User: The target is a BEN domain-containing protein from Mytilus.

Target sequence: MPTSLFSPSPTNTPVTPVPSPTIRMPPSTTRLVPSSNMFNVIDSKFQHIPPQYQIAACDLVREFNSSSGPGNFAKHLLEFIFPELYTQDCLRRHYSYHGDFKNNKNPLDQVRIQFLVQYVCHFYPEVKQPQAWKLMVVTKINQALRRPVKQQKKSVL

Starting minibinder: DREIAKRFLDSMSIDEKREHLADLEEDAAEMEENPDMVDKEDYNLVLWAIGYLRKSIEDYEKEVAA

Computed backbone of the complex, before any changes:
């Protein structure tokens, strides 16, 4: 009986070929699963953006996963790119995307808008097309600038 | 050339379509008050999107009523 009858651990990790990830959200509701590799790729891509306007990959992915579309995503990123407009609720109403002379609204800084464009187009490449950007993104930016922070935030002391 | 915009508009829920329509109508009203500052092509694009969403919402409401 000295024959080696030692049976090594069974192949209890026979990784079945990756058929498991079959549950995919439709493209309009796709979520990203955060990982350090994904964050490193994203942070590297946007290294050229000035530090004061850079958004960390973890924040970008979190905002993307909570967004219903490119306009909603851009609206979430406004506070990161234009933080001074959120120091008082009344400041955003003095701005619109292109400016509005009759209503005494200044245009948003177009240099910073180009950083916003880069972030949004990374997650929503379809809005690189100018008409899609104008209809889906600019509209929601203007809506965000018209509407002050909602009263539900007033409950935070 | 508007196929990407149509896909995004079509992907919206009915509540999102109603909200987006209201936002576009507000943008159109501002453009109408500032005709010298508005590219006519941009204004016509906004009007097109308003018409598209109105029809989409109307079709939805007919389907639900049936």
């Amino acid at each position: 009986m000295p024959t080696s009858l030692f049976s090594p651990s069974p192949t209890n990790t026979p990784v079945t070929p990756v058929p498991s990830p079959t549950i995919r959200m439709p493209p309009s509701t796709t979520r990203l699963v955060p990982s350090s590799n994904m964050f490193n790729v994203i942070d590297s891509k946007f290294q050229h953006i000035p530090p004061q306007y850079q958004i960390a990959a973890c924040d970008l992915v979190r905002e993307f996963n909570s967004s219903s579309g490119p306009g909603n995503f851009a609206k979430h990123l406004l506070e990161f790119i234009f933080p001074e407009l959120y120091t008082q609720d009344c400041l955003r109403r003095h701005y619109s995307y292109h400016g509005d002379f009759k209503n005494n609204k200044n245009p948003l800084d177009q240099v910073r808008i180009q950083f916003l464009v880069q972030y949004v187009c990374h997650f929503y490449p379809e809005v690189k097309q100018p008409q899609a950007w104008k209809l889906m993104v600019v509209t929601k930016i203007n809506q965000a600038l018209r509407r002050p922070v909602k009263q539900q935030k007033k409950s935070v002391l | 050339d508007r196929e990407i915009a149509k896909r995004f508009l079509d992907s919206m829920s009915i509540d999102e379509k109603r909200e987006h329509l209201a936002d576009l109508e507000e943008d159109a009203a501002e453009m109408e008050e500032n005709p010298d500052m508005v590219d006519k092509e941009d204004y016509n694009l906004v009007l097109w999107a308003i018409g598209y969403l109105r029809k989409s919402i109307e079709d939805y409401e007919k389907e639900v009523a049936a």

Reply: Every verdict on binding here, like every structure, comes from prediction rather than measurement.

User: I'm thinking about D23G for the binder. D23, in helix 2, forms a salt bridge with target K140 and rests against Q143. Worth it?

Reply: Probably, yes. A gain in binding is predicted, so this becomes the current lead. G23 only grazes target T139, Q143 and R146, while the backbone of binder E19 gains a hydrogen bond to target Q143. Removing the side chain may let the helix settle closer.

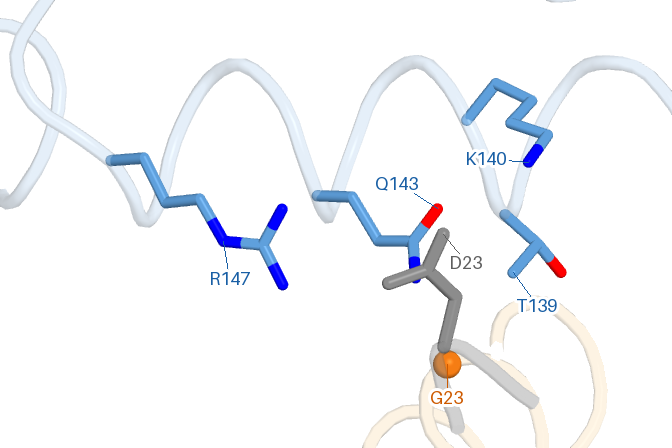
D23G, with the old side chain gray, the new residue orange, and target T139, K140, Q143 and R147 blue. Only one of the repeated predictions is pictured each time, with dashes for its possible hydrogen bonds; some don't hold up in repeat predictions, and the text doesn't count them.

User: Binder E30, in helix 2, hydrogen-bonds to target S96 and lies against the like-charged D100. Would ordering E30T give me a better binder?

Reply: No, a worse one is predicted. T30 still meets target D100 but loses the S96 bond, and binder D27 stops packing against target N142. Threonine is probably too short to reach the serine.

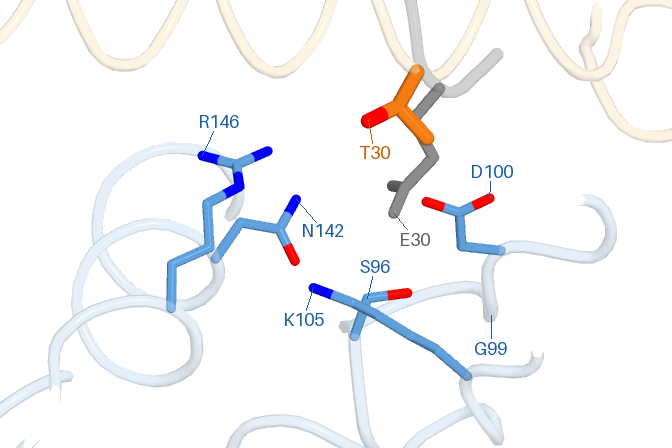
E30T beside target S96, D100, N142 and R146.

User: Binder L24, also in helix 2, sits against target T139. How does L24N fare against the current lead?

Reply: It is predicted to fare far worse. N24 hydrogen-bonds to target T139, and binder L45 loses its contact with target K134. A polar bond seems a poor substitute for leucine's nonpolar packing.

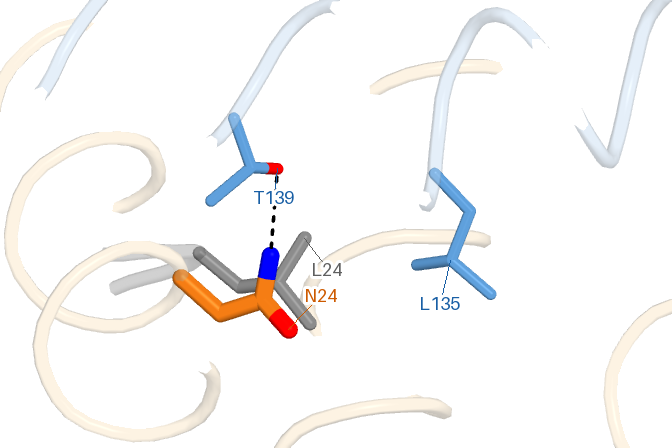
L24N with target L135 and T139.

User: Is E30D worth trying? It shortens the binder glutamate that touches target S96 and D100.

Reply: Probably not; binding is predicted to fall sharply. D30 forms a salt bridge with target R146 but loses S96 and stays near D100's negative charge. Binder D27 and N34 also lose hydrogen bonds to target N142 and F101, respectively. Aspartate likely keeps the repulsion without glutamate's reach.

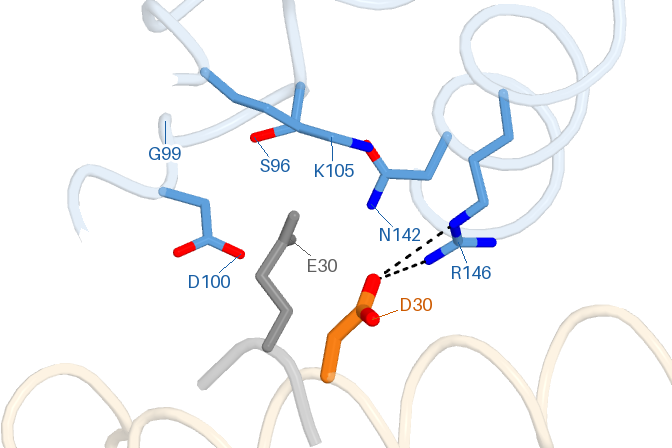
E30D among target S96, D100, N142 and R146.

User: Binder M31, in helix 2, only brushes target H98. Would M31P give me a better binder?

Reply: No, the prediction is a worse binder. P31 has no stable target contact and the binder shifts, separating its H20 from target T139 and its D27 from target N142. Proline lacks the backbone hydrogen a helix needs, so it may distort this stretch.

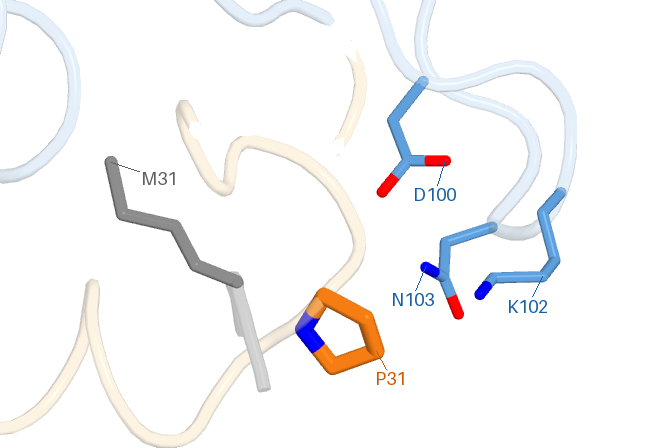
M31P near target D100, K102 and N103, with the old binder laid onto the new pose.

User: In helix 2, binder H20 hydrogen-bonds to the backbone of target L135 and packs against M136 and T139. How does H20Q compare?

Reply: It fares worse in the prediction. Q20 keeps the backbone bond but loses both packing contacts, which suggests that histidine's flat ring matters beyond its hydrogen bond.

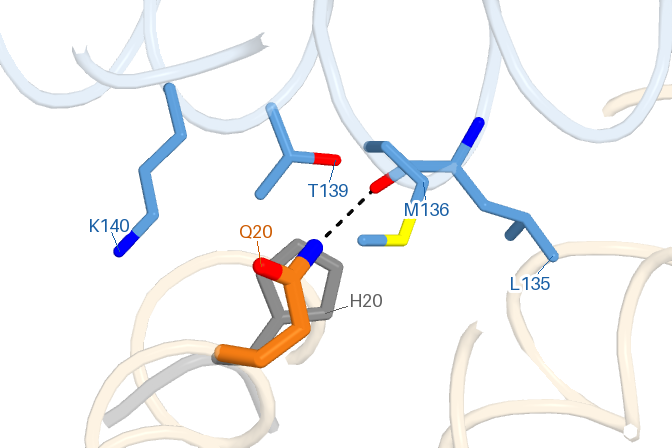
H20Q with target L135, M136, T139 and K140.

User: Binder E33, ending helix 2, hydrogen-bonds to target N103 and sits near the acidic D100. Is E33R worth it?

Reply: Probably, yes. Binding is predicted to improve, and E33R joins D23G in the current lead. R33 forms a salt bridge with target D100 and leans on K102. The charge reversal plausibly turns repulsion into attraction.

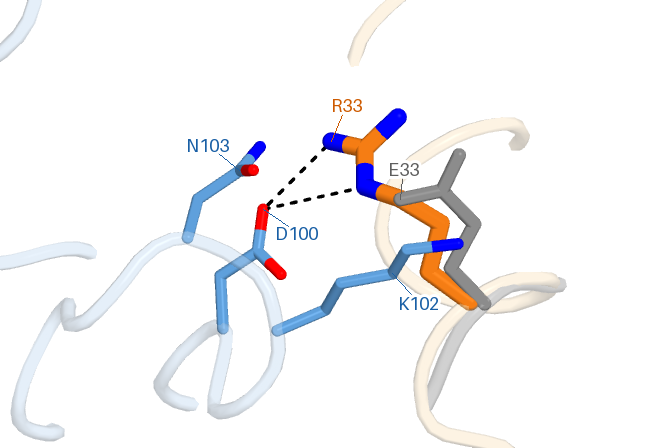
E33R by target D100, K102 and N103, with the old binder overlaid on the new pose.

User: Binder loop residue N34 nestles against target D100 and F101, hydrogen-bonding to D100 and the backbones of F101 and K102. Would ordering N34L improve on what I have?

Reply: No, expect a far worse binder. L34 retains the packing but none of those bonds, and binder M37 loses touch with target G99. Leucine is similar in size, so the polar amide is probably what this target loop needs.

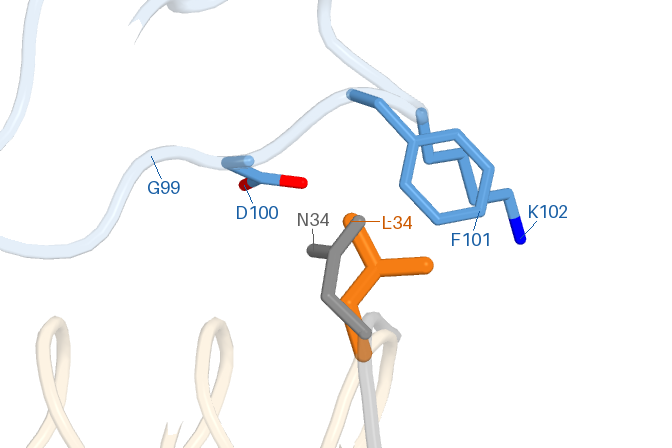
N34L against target G99, D100, F101 and K102.

User: Binder F8, in helix 1, contacts target M136. How does the F8Y variant fare?

Reply: About equally, by prediction, so F8 stays. Y8 keeps that contact, and its hydroxyl appears to add nothing useful. Binder E26 loses its salt bridge with target R146 at no evident cost.

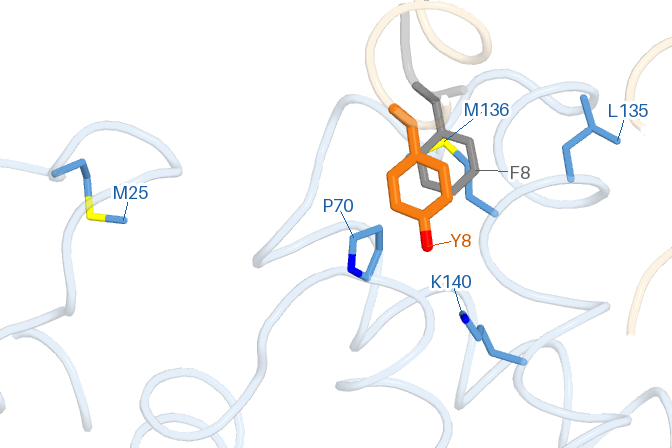
F8Y with target P70, L135, M136 and K140.

User: I'm considering E41K in binder helix 3, where E41 makes no lasting target contact. Worth it?

Reply: Not for binding; no change is expected, and the current lead stands. K41 finds no steady partner either, so the charge here probably matters little to the target.

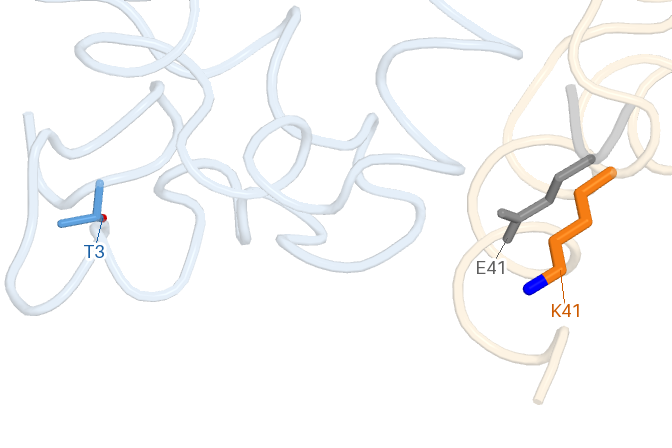
E41K with target T3.

User: Binder A5, in helix 1, just grazes target L135. Would A5V give me a better binder?

Reply: Yes, a better one is predicted, and the current lead now carries A5V too. V5 packs against target Q131, A132 and L135. Binder D1, F8 and L9 gain contacts with target Q129, P27 and M136, respectively. Valine seems to fill a small hollow and help seat helix 1.

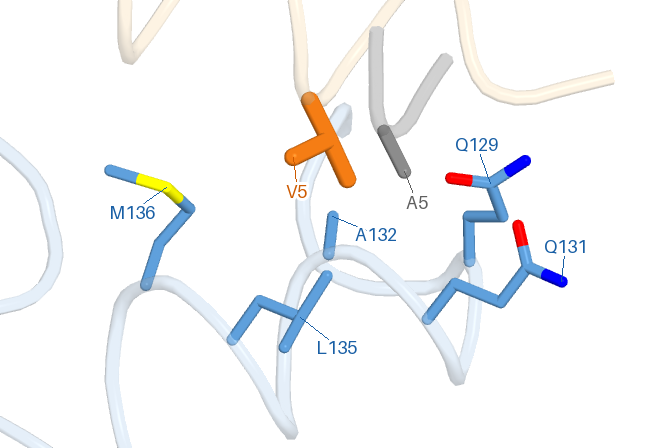
A5V among target Q129, Q131, A132, L135 and M136.

User: Binder E16, in helix 2, lightly touches target S68. How does E16T compare with the current lead?

Reply: It is predicted to fare about equally and is not kept. T16 has no consistent target contact, suggesting that the original touch contributes little.

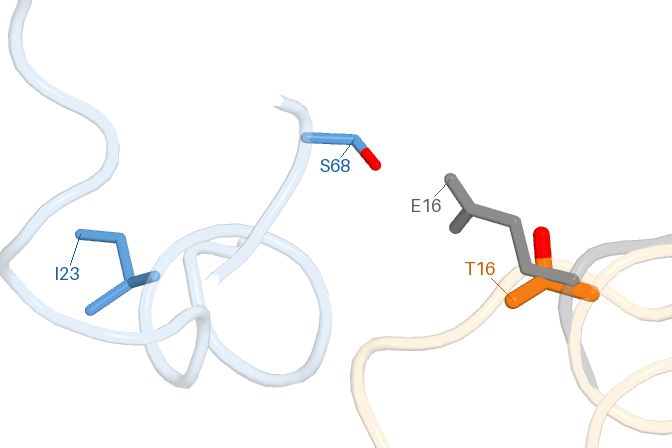
E16T near target I23 and S68.

User: What about L24E, replacing the binder leucine that rests on target T139? Worth it?

Reply: Probably not; a large drop in binding is predicted. The variant cannot be placed on the target with confidence, so its contacts are unknown. Burying a charge is generally costly, and together with L24N this points to a need for a nonpolar side chain.

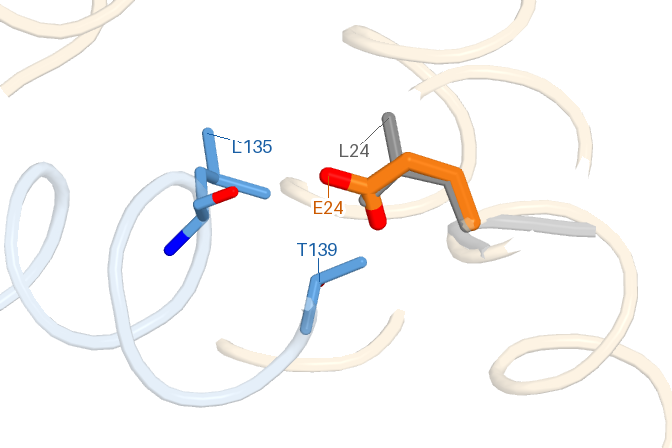
L24E by target L135 and T139, with the variant laid onto the earlier design's pose.

User: Binder E26, in helix 2, lies along target R146. Would ordering E26L get me a better binder?

Reply: No, an equivalent one is predicted, so E26 remains. L26 lies along the same arginine. Either side chain can apparently supply that packing, with or without a charge.

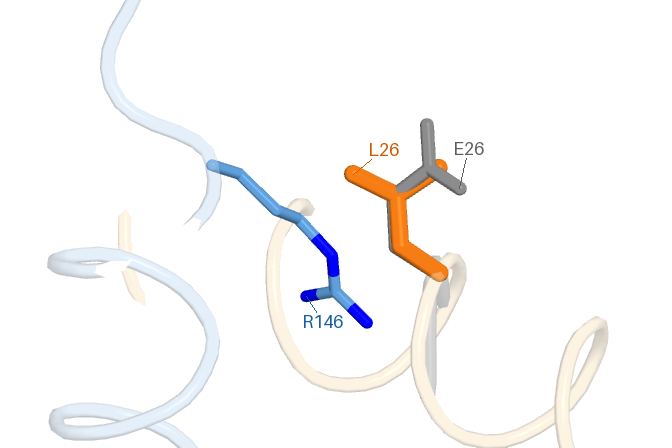
E26L beside target R146.

User: Binder V5 fits against target Q131, A132 and L135. How does V5N fare?

Reply: Worse, according to the prediction. N5 keeps only target L135, and binder F8 and L45 lose contact with target P27 and K134, respectively. A polar amide probably suits this hollow less well than valine's methyl groups.

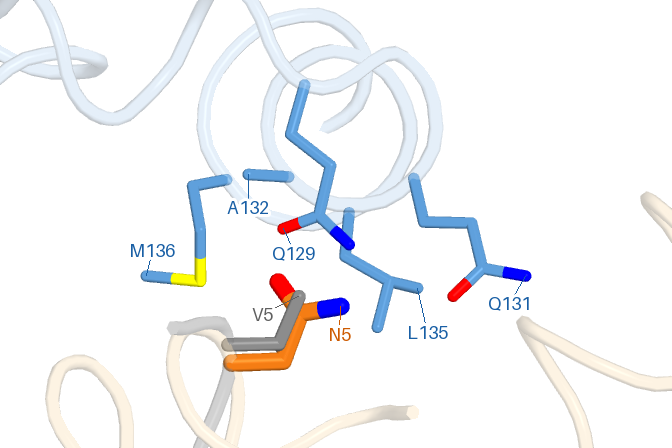
V5N with target Q131, A132 and L135.

User: The binder's first residue, D1, hydrogen-bonds through its backbone to target Q129. Is D1R worthwhile?

Reply: Not for binding; no change is predicted, and the mutation is left out. R1 loses the bond and only skims target Q129 and Q131. The chain end likely contributes little.

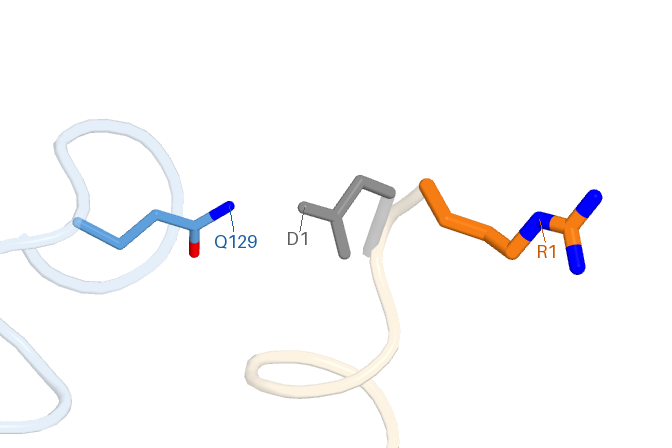
D1R next to target Q129.

User: Binder F8 now touches target P27, P70, E126, V127 and M136. Would F8M give me a better binder?

Reply: No, expect an equivalent one, which leaves the current lead unchanged. M8 keeps target P70, E126 and M136, while binder E26 gains salt bridges with target R146 and R147. Taken with F8Y, this suggests that several bulky side chains can serve here.

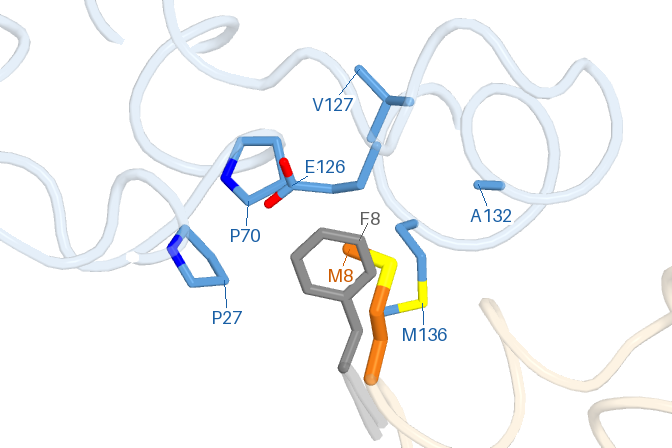
F8M among target P27, P70, E126, V127 and M136.

User: How does V5M fare, with a longer side chain where the binder's valine meets target Q131, A132 and L135?

Reply: It is predicted to fare worse. M5 touches all three, but binder D1 and I4 lose target Q129, and binder F8 loses target P27. The extra length may nudge helix 1 away.

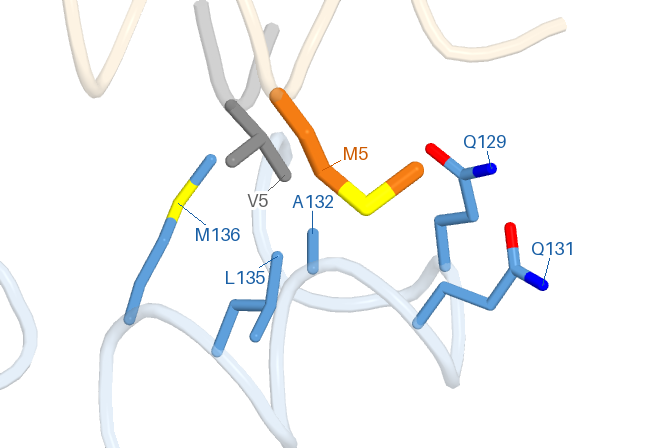
V5M with target Q129, Q131, A132 and L135.

User: Binder E30 currently has a salt bridge with target R146, besides its S96 bond and D100 contact. Is E30H worth it?

Reply: Probably not; weaker binding is predicted. H30 merely brushes target D100, and binder H20 and D27 lose contacts too. New polar contacts from binder R7, E16 and E19 apparently do not compensate. Like threonine and aspartate, histidine misses target S96, which may be their shared weakness.

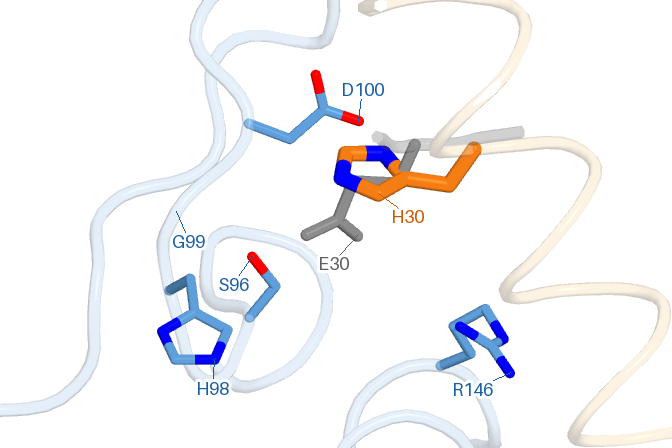
E30H beside target S96, H98, D100 and R146.

User: Which design comes out best overall?

Reply: The one carrying A5V, D23G and E33R. It is predicted to bind far better than the starting design, with a confidently modelled interface.

Final sequence: DREIVKRFLDSMSIDEKREHLAGLEEDAAEMERNPDMVDKEDYNLVLWAIGYLRKSIEDYEKEVAA

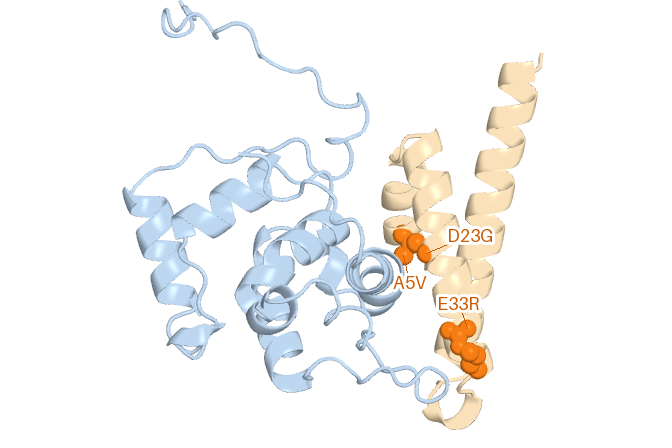
The final complex, with the target pale blue, the binder pale orange, and A5V, D23G and E33R as orange spheres.

User: What does this target want from a binder?

Reply: The predictions favor nonpolar packing around target L135, M136 and T139. On the binder, that means a compact valine at position 5, a bulky residue at 8, histidine's ring at 20 and leucine at 24. Binder L45, W48 and A49 also cover target L135, though no variant tests them. Glycine is favored over aspartate at binder position 23, perhaps because it leaves room.

Beside that patch, the predictions favor polar side chains of suitable length and charge. Binder D27 bonds to target T139, N142 and R146, and binder E30 reaches target S96 and R146. Binder R33 pairs with target D100, while the amide of binder N34 holds the target loop from D100 to K102.

They argue against polar or charged replacements for binder L24, asparagine or methionine at 5, glutamine at 20, proline at 31, and giving up the hydrogen bonds of E30 or N34. The mutations tried at binder positions 1, 16, 26 and 41 leave predicted binding about the same.